Substitutions in a minibinder against a Rotaria Apple domain-containing protein

The target is an Apple domain-containing protein from unclassified Rotaria.

Target sequence, possibly a single domain: MMMLLMVDSEFQYLNLSSQPLATNTVTNIRQCQMMCVIQEQCRTINFHESTNQCELFADTPGNGGVISTRFGTKAMVTIDGTRIPAG

Starting binder sequence: MKEEEVELKLTIEEFEELLKLLKEKYGDKVADKIKEVFEKNKGKFKGFTVEFSKDGNPPPSPNPNQLEFDFYGPDDDDPGLVFLIRLWPDEEEE

Predicted structure:
């Protein structure tokens, strides 16, 4: 799986009623990526460096949400065709 | 803002963290299957990846030396989840 890393960025749903697939405390962004790979629906993550919070999302920027600037947060989005099933 | 492509390629040291995550998400059956593959192939790779597939159709491997293993999820008769394990060979080719 390949992901696009966006530094100082946060994925946000456009729809206020939408919720992440999961929110977990992790020790680093690698663990956040691992949580995404093991969750079949995961397409986007936020990793908040100050709180070590990892948020998983089923949607991508432009398909239900947007990327906003947020210092101290890293967003990662799966690259089409690198997640199974090929997509 | 800078964008960077990042591959998730696990080291052997990261293996235990992956097992912990799999156990929390999918239970002991999935985690034990992954551990069995790792132990059976120990010493043949520098790292590995684990991916899910809903329909069990993995993309073609770009590296012919990668080993691929398919598992059904926590229940072997549930075809809705397939785990794909790809082993990264040692970099002797480099």
């Amino acid at each position: 799986m390949m992901m696009l890393l966006m530094v100082d960025s946060e994925f946000q749903y456009l729809n206020l009623s939408s919720q992440p697939l999961a929110t977990n405390t992790v020790t680093n962004i690698r663990q956040c990526q691992m949580m995404c790979v093991i969750q079949e629906q995961c397409r986007t993550i936020n990793f908040h460096e100050s709180t070590n919070q990892c948020e998983l999302f089923a949607d991508t920027p432009g398909n239900g949400g947007v990327i906003s600037t947020r210092f101290g947060t890293k967003a990662m989005v799966t690259i089409d065709g690198t997640r199974i099933p090929a997509g | 803002m800078k964008e960077e492509e990042v591959e998730l390629k696990l080291t052997i040291e990261e293996f235990e963290e992956l097992l912990k995550l799999l156990k929390e998400k999918y239970g002991d059956k999935v985690a034990d299957k992954i551990k069995e593959v790792f132990e059976k192939n120990k010493g043949k790779f520098k790292g590995f990846t684990v991916e899910f597939s809903k329909d069990g159709n993995p993309p073609p491997s770009p590296n012919p030396n990668q080993l691929e293993f398919d598992f059904y999820g926590p229940d072997d008769d549930d075809p809705g989840l397939v785990f794909l394990i790809r082993l990264w060979p040692d970099e002797e080719e480099e």

All structures and binding changes described here are computed predictions, not measurements.

The first mutant carries E51I, in the binder's second strand, and is predicted to bind less well than the starting design, which remains our reference, the best design so far. A carboxylate gives way to a branched hydrocarbon, but neither version is placed reliably on the target, so contacts cannot explain the loss.

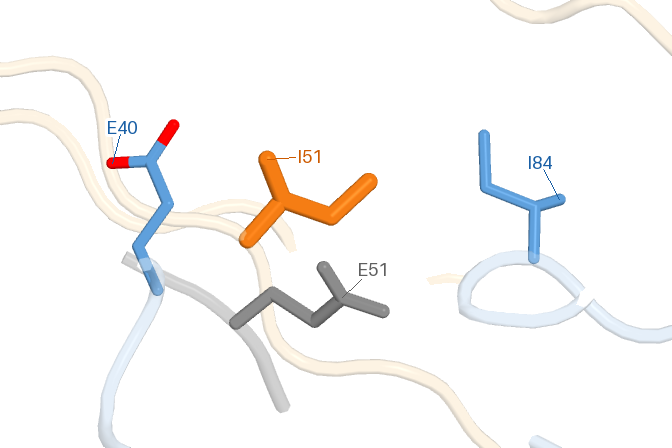
E51I is shown with the old binder laid onto the new pose, the old side chain gray, the new one orange, and target Glu40 and Ile84 blue. Dashes in these pictures mark polar contacts in a single prediction; some don't hold up in repeat predictions, and the text doesn't count them.

With K2L, the mutant is expected to roughly match the reference. Leucine removes a positive charge from the binder's N-terminal loop, and the docking is still uncertain. Lys2 stays.

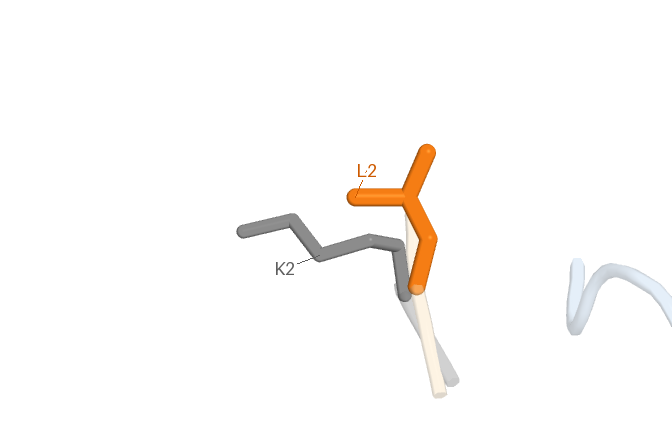
K2L is shown close up, with no target residue near enough to draw.

The computed effect of M1F/E7I on binding is unfavorable. The pair puts an aromatic ring at the binder's N-terminus and a hydrophobic side chain on its first strand. No dependable binding mode emerges, the two effects cannot be separated, and both substitutions are dropped.

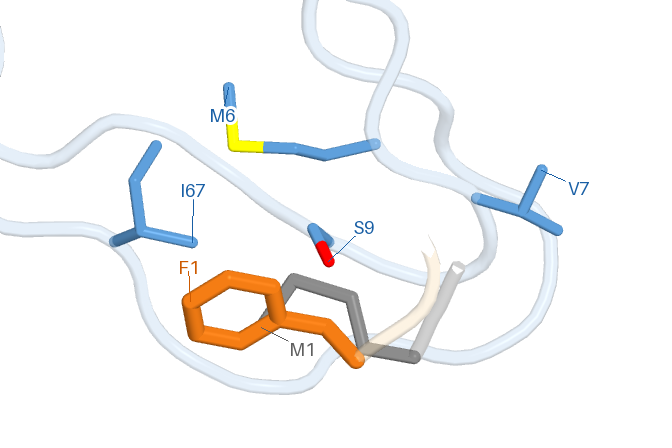
M1F is shown with target Met6, Val7, Ser9 and Ile67.

After E51D/S53N, modelled binding moves neither up nor down to speak of. These are conservative changes in the binder's second strand, shortening an acid and exchanging a hydroxyl for an amide. The complex remains poorly defined, and we keep the starting design.

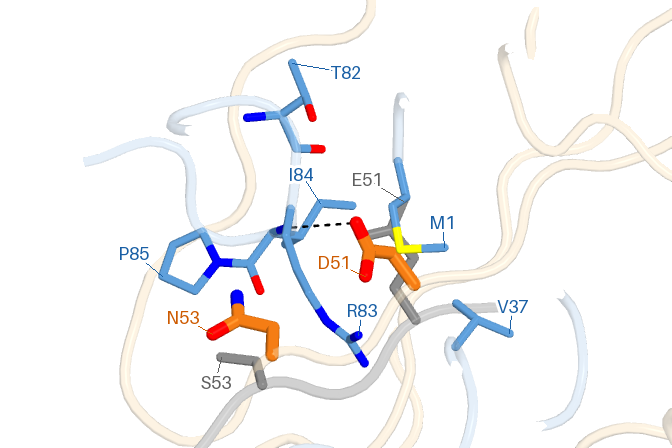
E51D/S53N is shown with target Met1, Val37, Thr82, Arg83, Ile84 and Pro85.

What F52P does to predicted binding is improve it. The binder now has a credible position on the target, with Pro52, in its second strand, resting against target Ile38 and Glu40, where a helix runs into a loop. Proline is unusual in a strand because it lacks an amide hydrogen and restricts the backbone, but its compact ring may fit this corner better than phenylalanine. This mutant becomes the reference.

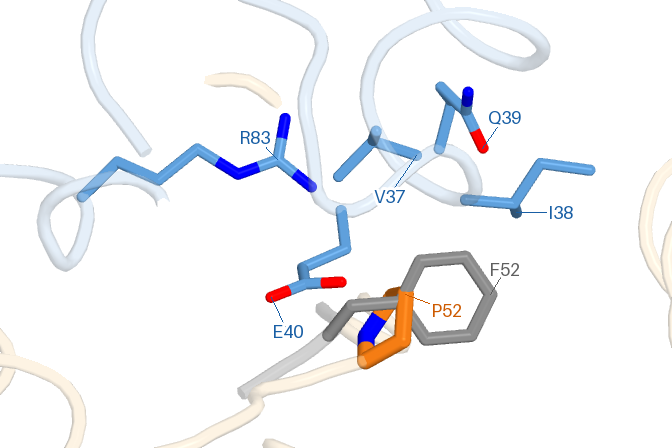
F52P is shown with target Val37, Ile38, Gln39, Glu40 and Arg83.

If we introduce Y72T, the reference is expected to be the better binder by far. Tyr72, in the binder's third strand, makes no consistent contact with the target, yet with threonine there the docking becomes uncertain again. Perhaps the large ring supports the binder's own fold. Tyr72 is retained.

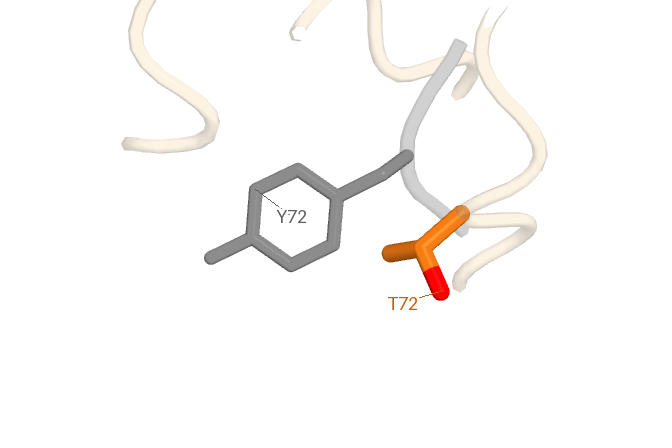
Y72T is shown with no target residue close enough to include.

For M1N, the predicted effect is unfavorable. The binder's terminal Met1 only grazes target Val7, but the shorter, polar asparagine leaves the complex without a reliable arrangement. So light a contact hardly explains that, and methionine stays.

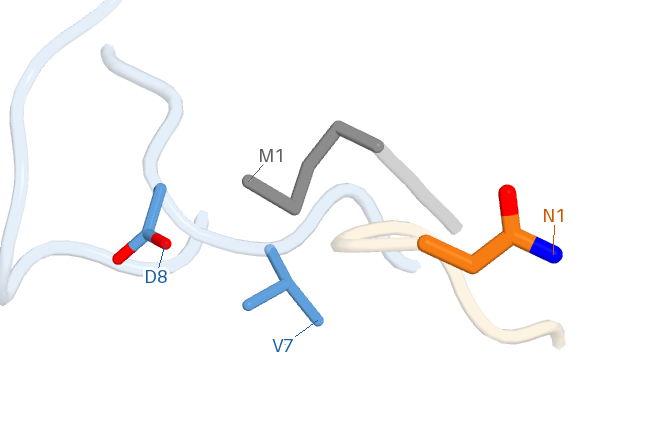
M1N is shown with the mutant laid onto the earlier design's pose, beside target Val7 and Asp8.

With K9I/L10F, modelled binding moves sharply upward. Both positions lie in the loop between the binder's first strand and first helix. Residue 9 hydrogen-bonds to target Arg30 through its backbone, whether it is lysine or isoleucine. Binder Leu10 lies against target Met34 alone, whereas Phe10 spans Arg30, Gln33, Met34 and Val37, and binder Leu8 also picks up target Met3. A broad ring covering two turns of the target helix is a plausible explanation, although neither substitution is tested alone. Both join F52P in the reference.

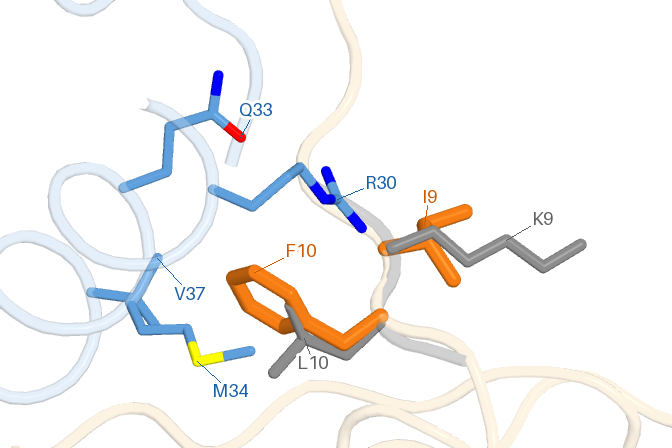
K9I/L10F is shown with target Arg30, Gln33, Met34 and Val37.

E7R improves predicted binding relative to that reference. This residue of the binder's first strand lies against target Met2 before and after, so no new partner accounts for the gain. Arginine's longer aliphatic stem may suit methionine, or losing the negative charge may help. Arg7 is carried forward into the reference.

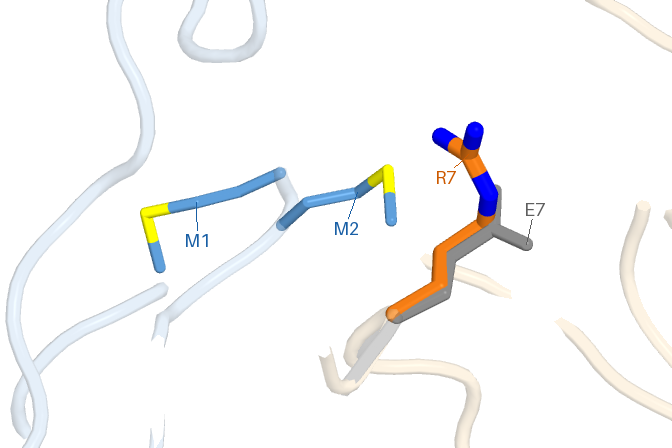
E7R is shown with target Met1 and Met2.

If P60Y goes in, the reference is predicted to remain the better binder. Neither residue at this binder loop position contacts the target consistently. The losses appear in the binder's first helix, where Leu18 parts from target Ile38 and Lys25 from target Gln39. Freeing a proline-constrained loop may alter how the binder sits, and Pro60 is kept.

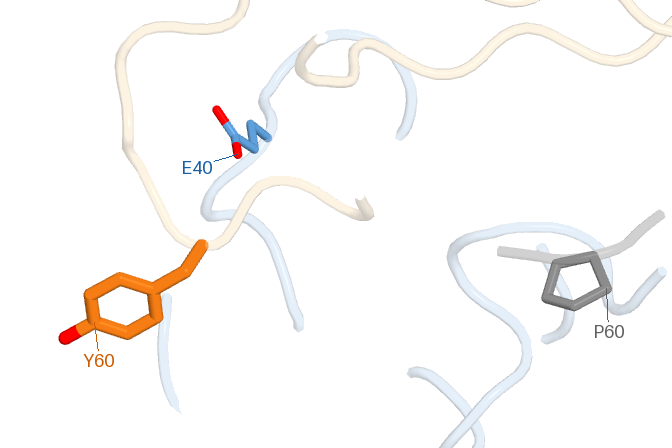
P60Y is shown with the old binder laid onto the new pose, near target Glu40.

The computed effect of E51K is strongly unfavorable. Binder Glu51 hydrogen-bonds to the backbone of target Met1, whereas lysine loses that bond and merely brushes target Thr82 and Arg83. Binder Leu18, Lys25 and Ser53 also lose their packing against target Ile38, Gln39 and Ile84, respectively. Lysine cannot replace a carboxylate as a hydrogen-bond acceptor, and its charge is probably unwelcome beside Arg83. The reference stands.

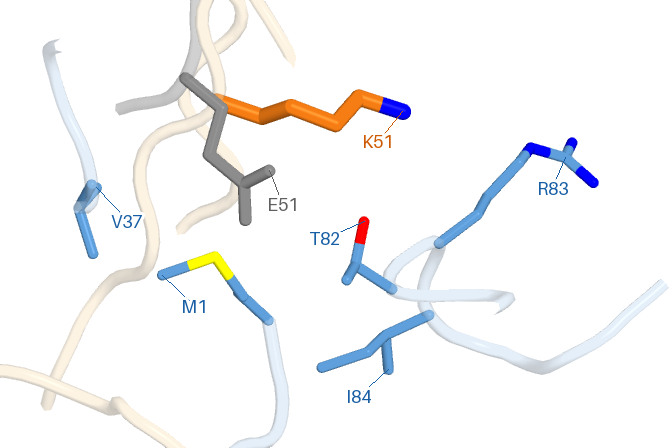
E51K is shown with target Met1, Val37, Thr82, Arg83 and Ile84.

After L81R, predicted binding moves downward. Leu81, in the binder's fourth strand, just reaches target Glu40, so one might imagine arginine forming a salt bridge, but it finds no lasting partner. Contacts shift elsewhere: binder Leu21 gains packing on target Ile38, binder Lys25 bonds to that residue's backbone, and binder Val50 meets target Val37. Meanwhile, binder Leu18 and Lys25 stop packing on Ile38, and Lys25 leaves target Gln39. The exchange is apparently a poor one, and Leu81 stays.

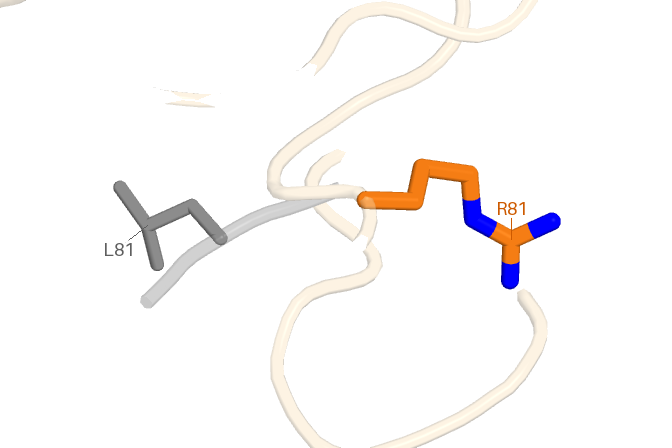
L81R is shown with the old binder laid onto the new pose and no target residue near enough to draw.

What G47K/E51D does to modelled binding is reduce it greatly. Both sites are in the binder's second strand, where position 47 has no persistent target contact in either form. Asp51 loses the backbone hydrogen bond to target Met1 and only skims Met1, Val37 and Ile84, while binder Pro58 comes off Ile84. Aspartate keeps the charge but may be too short, though Lys47 could share the blame. The earlier tolerance of E51D/S53N came in a design with no defined interface to lose. Neither substitution is kept.

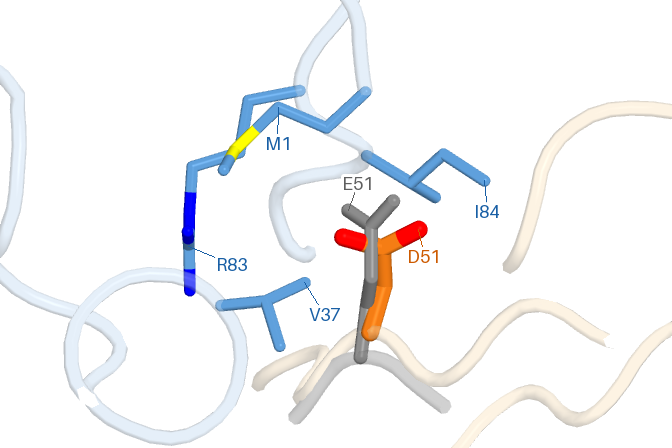
E51D is shown with target Met1, Val37, Arg83 and Ile84.

With E3M/L8F, the mutant is expected to fall far behind the reference. In the binder's first strand, Met3 lies on target Leu4 and Met6 just as glutamate does. In the following loop, Phe8 keeps the backbone pairing with target Met1, but its side chain meets target Arg30, Gln33, Met34 and Val37, where leucine meets Met3 and Gln33. Binder Phe10 loses target Arg30, and binder Leu18 loses target Met34 and Ile38. The new ring seems to compete with its neighbors for the same surface, although its effect is not isolated. The pair is discarded.

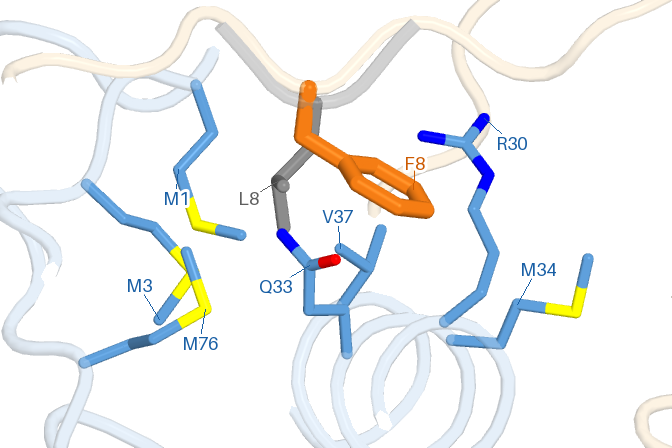
L8F is shown with target Met1, Met3, Arg30, Gln33, Met34, Val37 and Met76.

For P52K, the effect on binding is computed to be unfavorable. Binder Lys52 gives up proline's packing on target Ile38 and Glu40, lies instead along target Met1 and Val37, and hydrogen-bonds to the backbones of target Cys36, Gln39 and Cys42. Binder Val50 gains target Val37, but binder Ser53 and Pro58 both lose target Ile84. The new bonds may not repay the lost packing and the cost of stripping water from a charged amine. Pro52 remains.

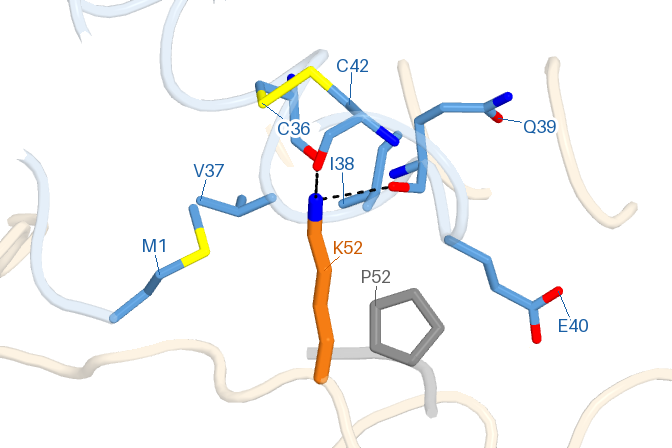
P52K is shown with the old binder laid onto the new pose, among target Met1, Cys36, Val37, Ile38, Gln39, Glu40 and Cys42.

After M1Q/R7P, predicted binding stays about level. At the binder's N-terminus, glutamine gives up methionine's faint contact with target Ser9, while Pro7 in the first strand still rests on target Met2. Binder Glu14 gains packing on target Arg30, binder Leu81 on target Glu40, and binder Glu51 forms a salt bridge with target Arg83, all without net benefit. Unless the substitutions offset each other, position 7 does not specifically need a positive charge. The reference is unchanged.

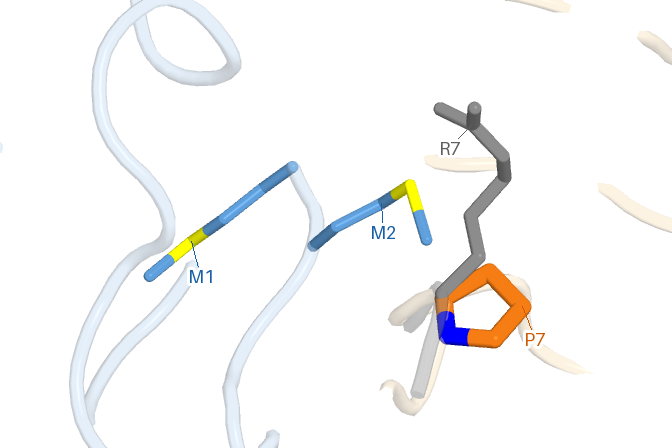
R7P is shown with target Met1 and Met2.

The best design overall is therefore E7R/K9I/L10F/F52P, which has a confidently modelled interface and is predicted to bind far better than the starting design.

Final sequence: MKEEEVRLIFTIEEFEELLKLLKEKYGDKVADKIKEVFEKNKGKFKGFTVEPSKDGNPPPSPNPNQLEFDFYGPDDDDPGLVFLIRLWPDEEEE

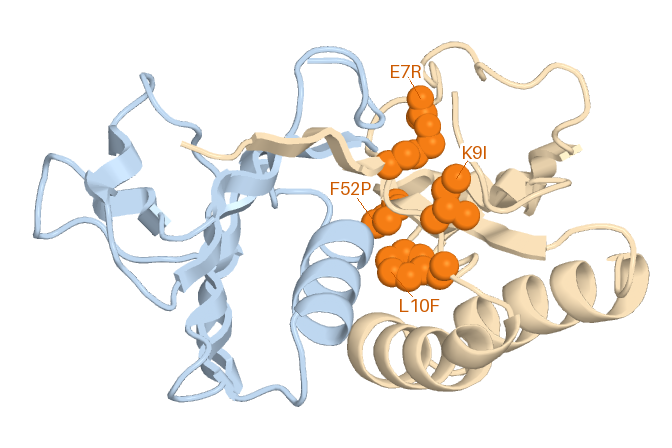
The whole final complex is shown with the target pale blue, the binder pale orange, and side chains that differ from the start as orange spheres.

The predictions favor a binder that pairs with the target's N-terminal strand and covers the helix face from Arg30 to Ile38. Binder residues 2, 4, 6 and 8 supply the pairing, backbone to backbone, with target Val7, Leu5, Met3 and Met1. Binder Phe10, Leu18, Leu21 and Leu22 cover the hydrophobic patch of target Met34, Met35, Val37 and Ile38. Around it, binder Glu14 forms a salt bridge with target Arg30, and binder Glu17 and Tyr26 hydrogen-bond to target Gln31 and the Ile38 backbone, respectively. Binder Ser53, Pro58, Pro59 and Leu84 gather around target Ile84.

Among the binder positions tested, the favored side chains are an aromatic ring at 10, alongside isoleucine at 9, a moderately sized leucine at 8, a glutamate long enough to reach the target backbone at 51, and a compact proline at 52. At 7, arginine is preferred to glutamate, and proline may also serve. The predictions argue against lysine at 51 or 52 and arginine at 81, and, from paired substitutions only, against a shorter acid at 51 or a second ring at 8. They also favor keeping binder Tyr72 and Pro60 and avoiding asparagine at 1, since residues with little or no target contact can still matter to the modelled complex.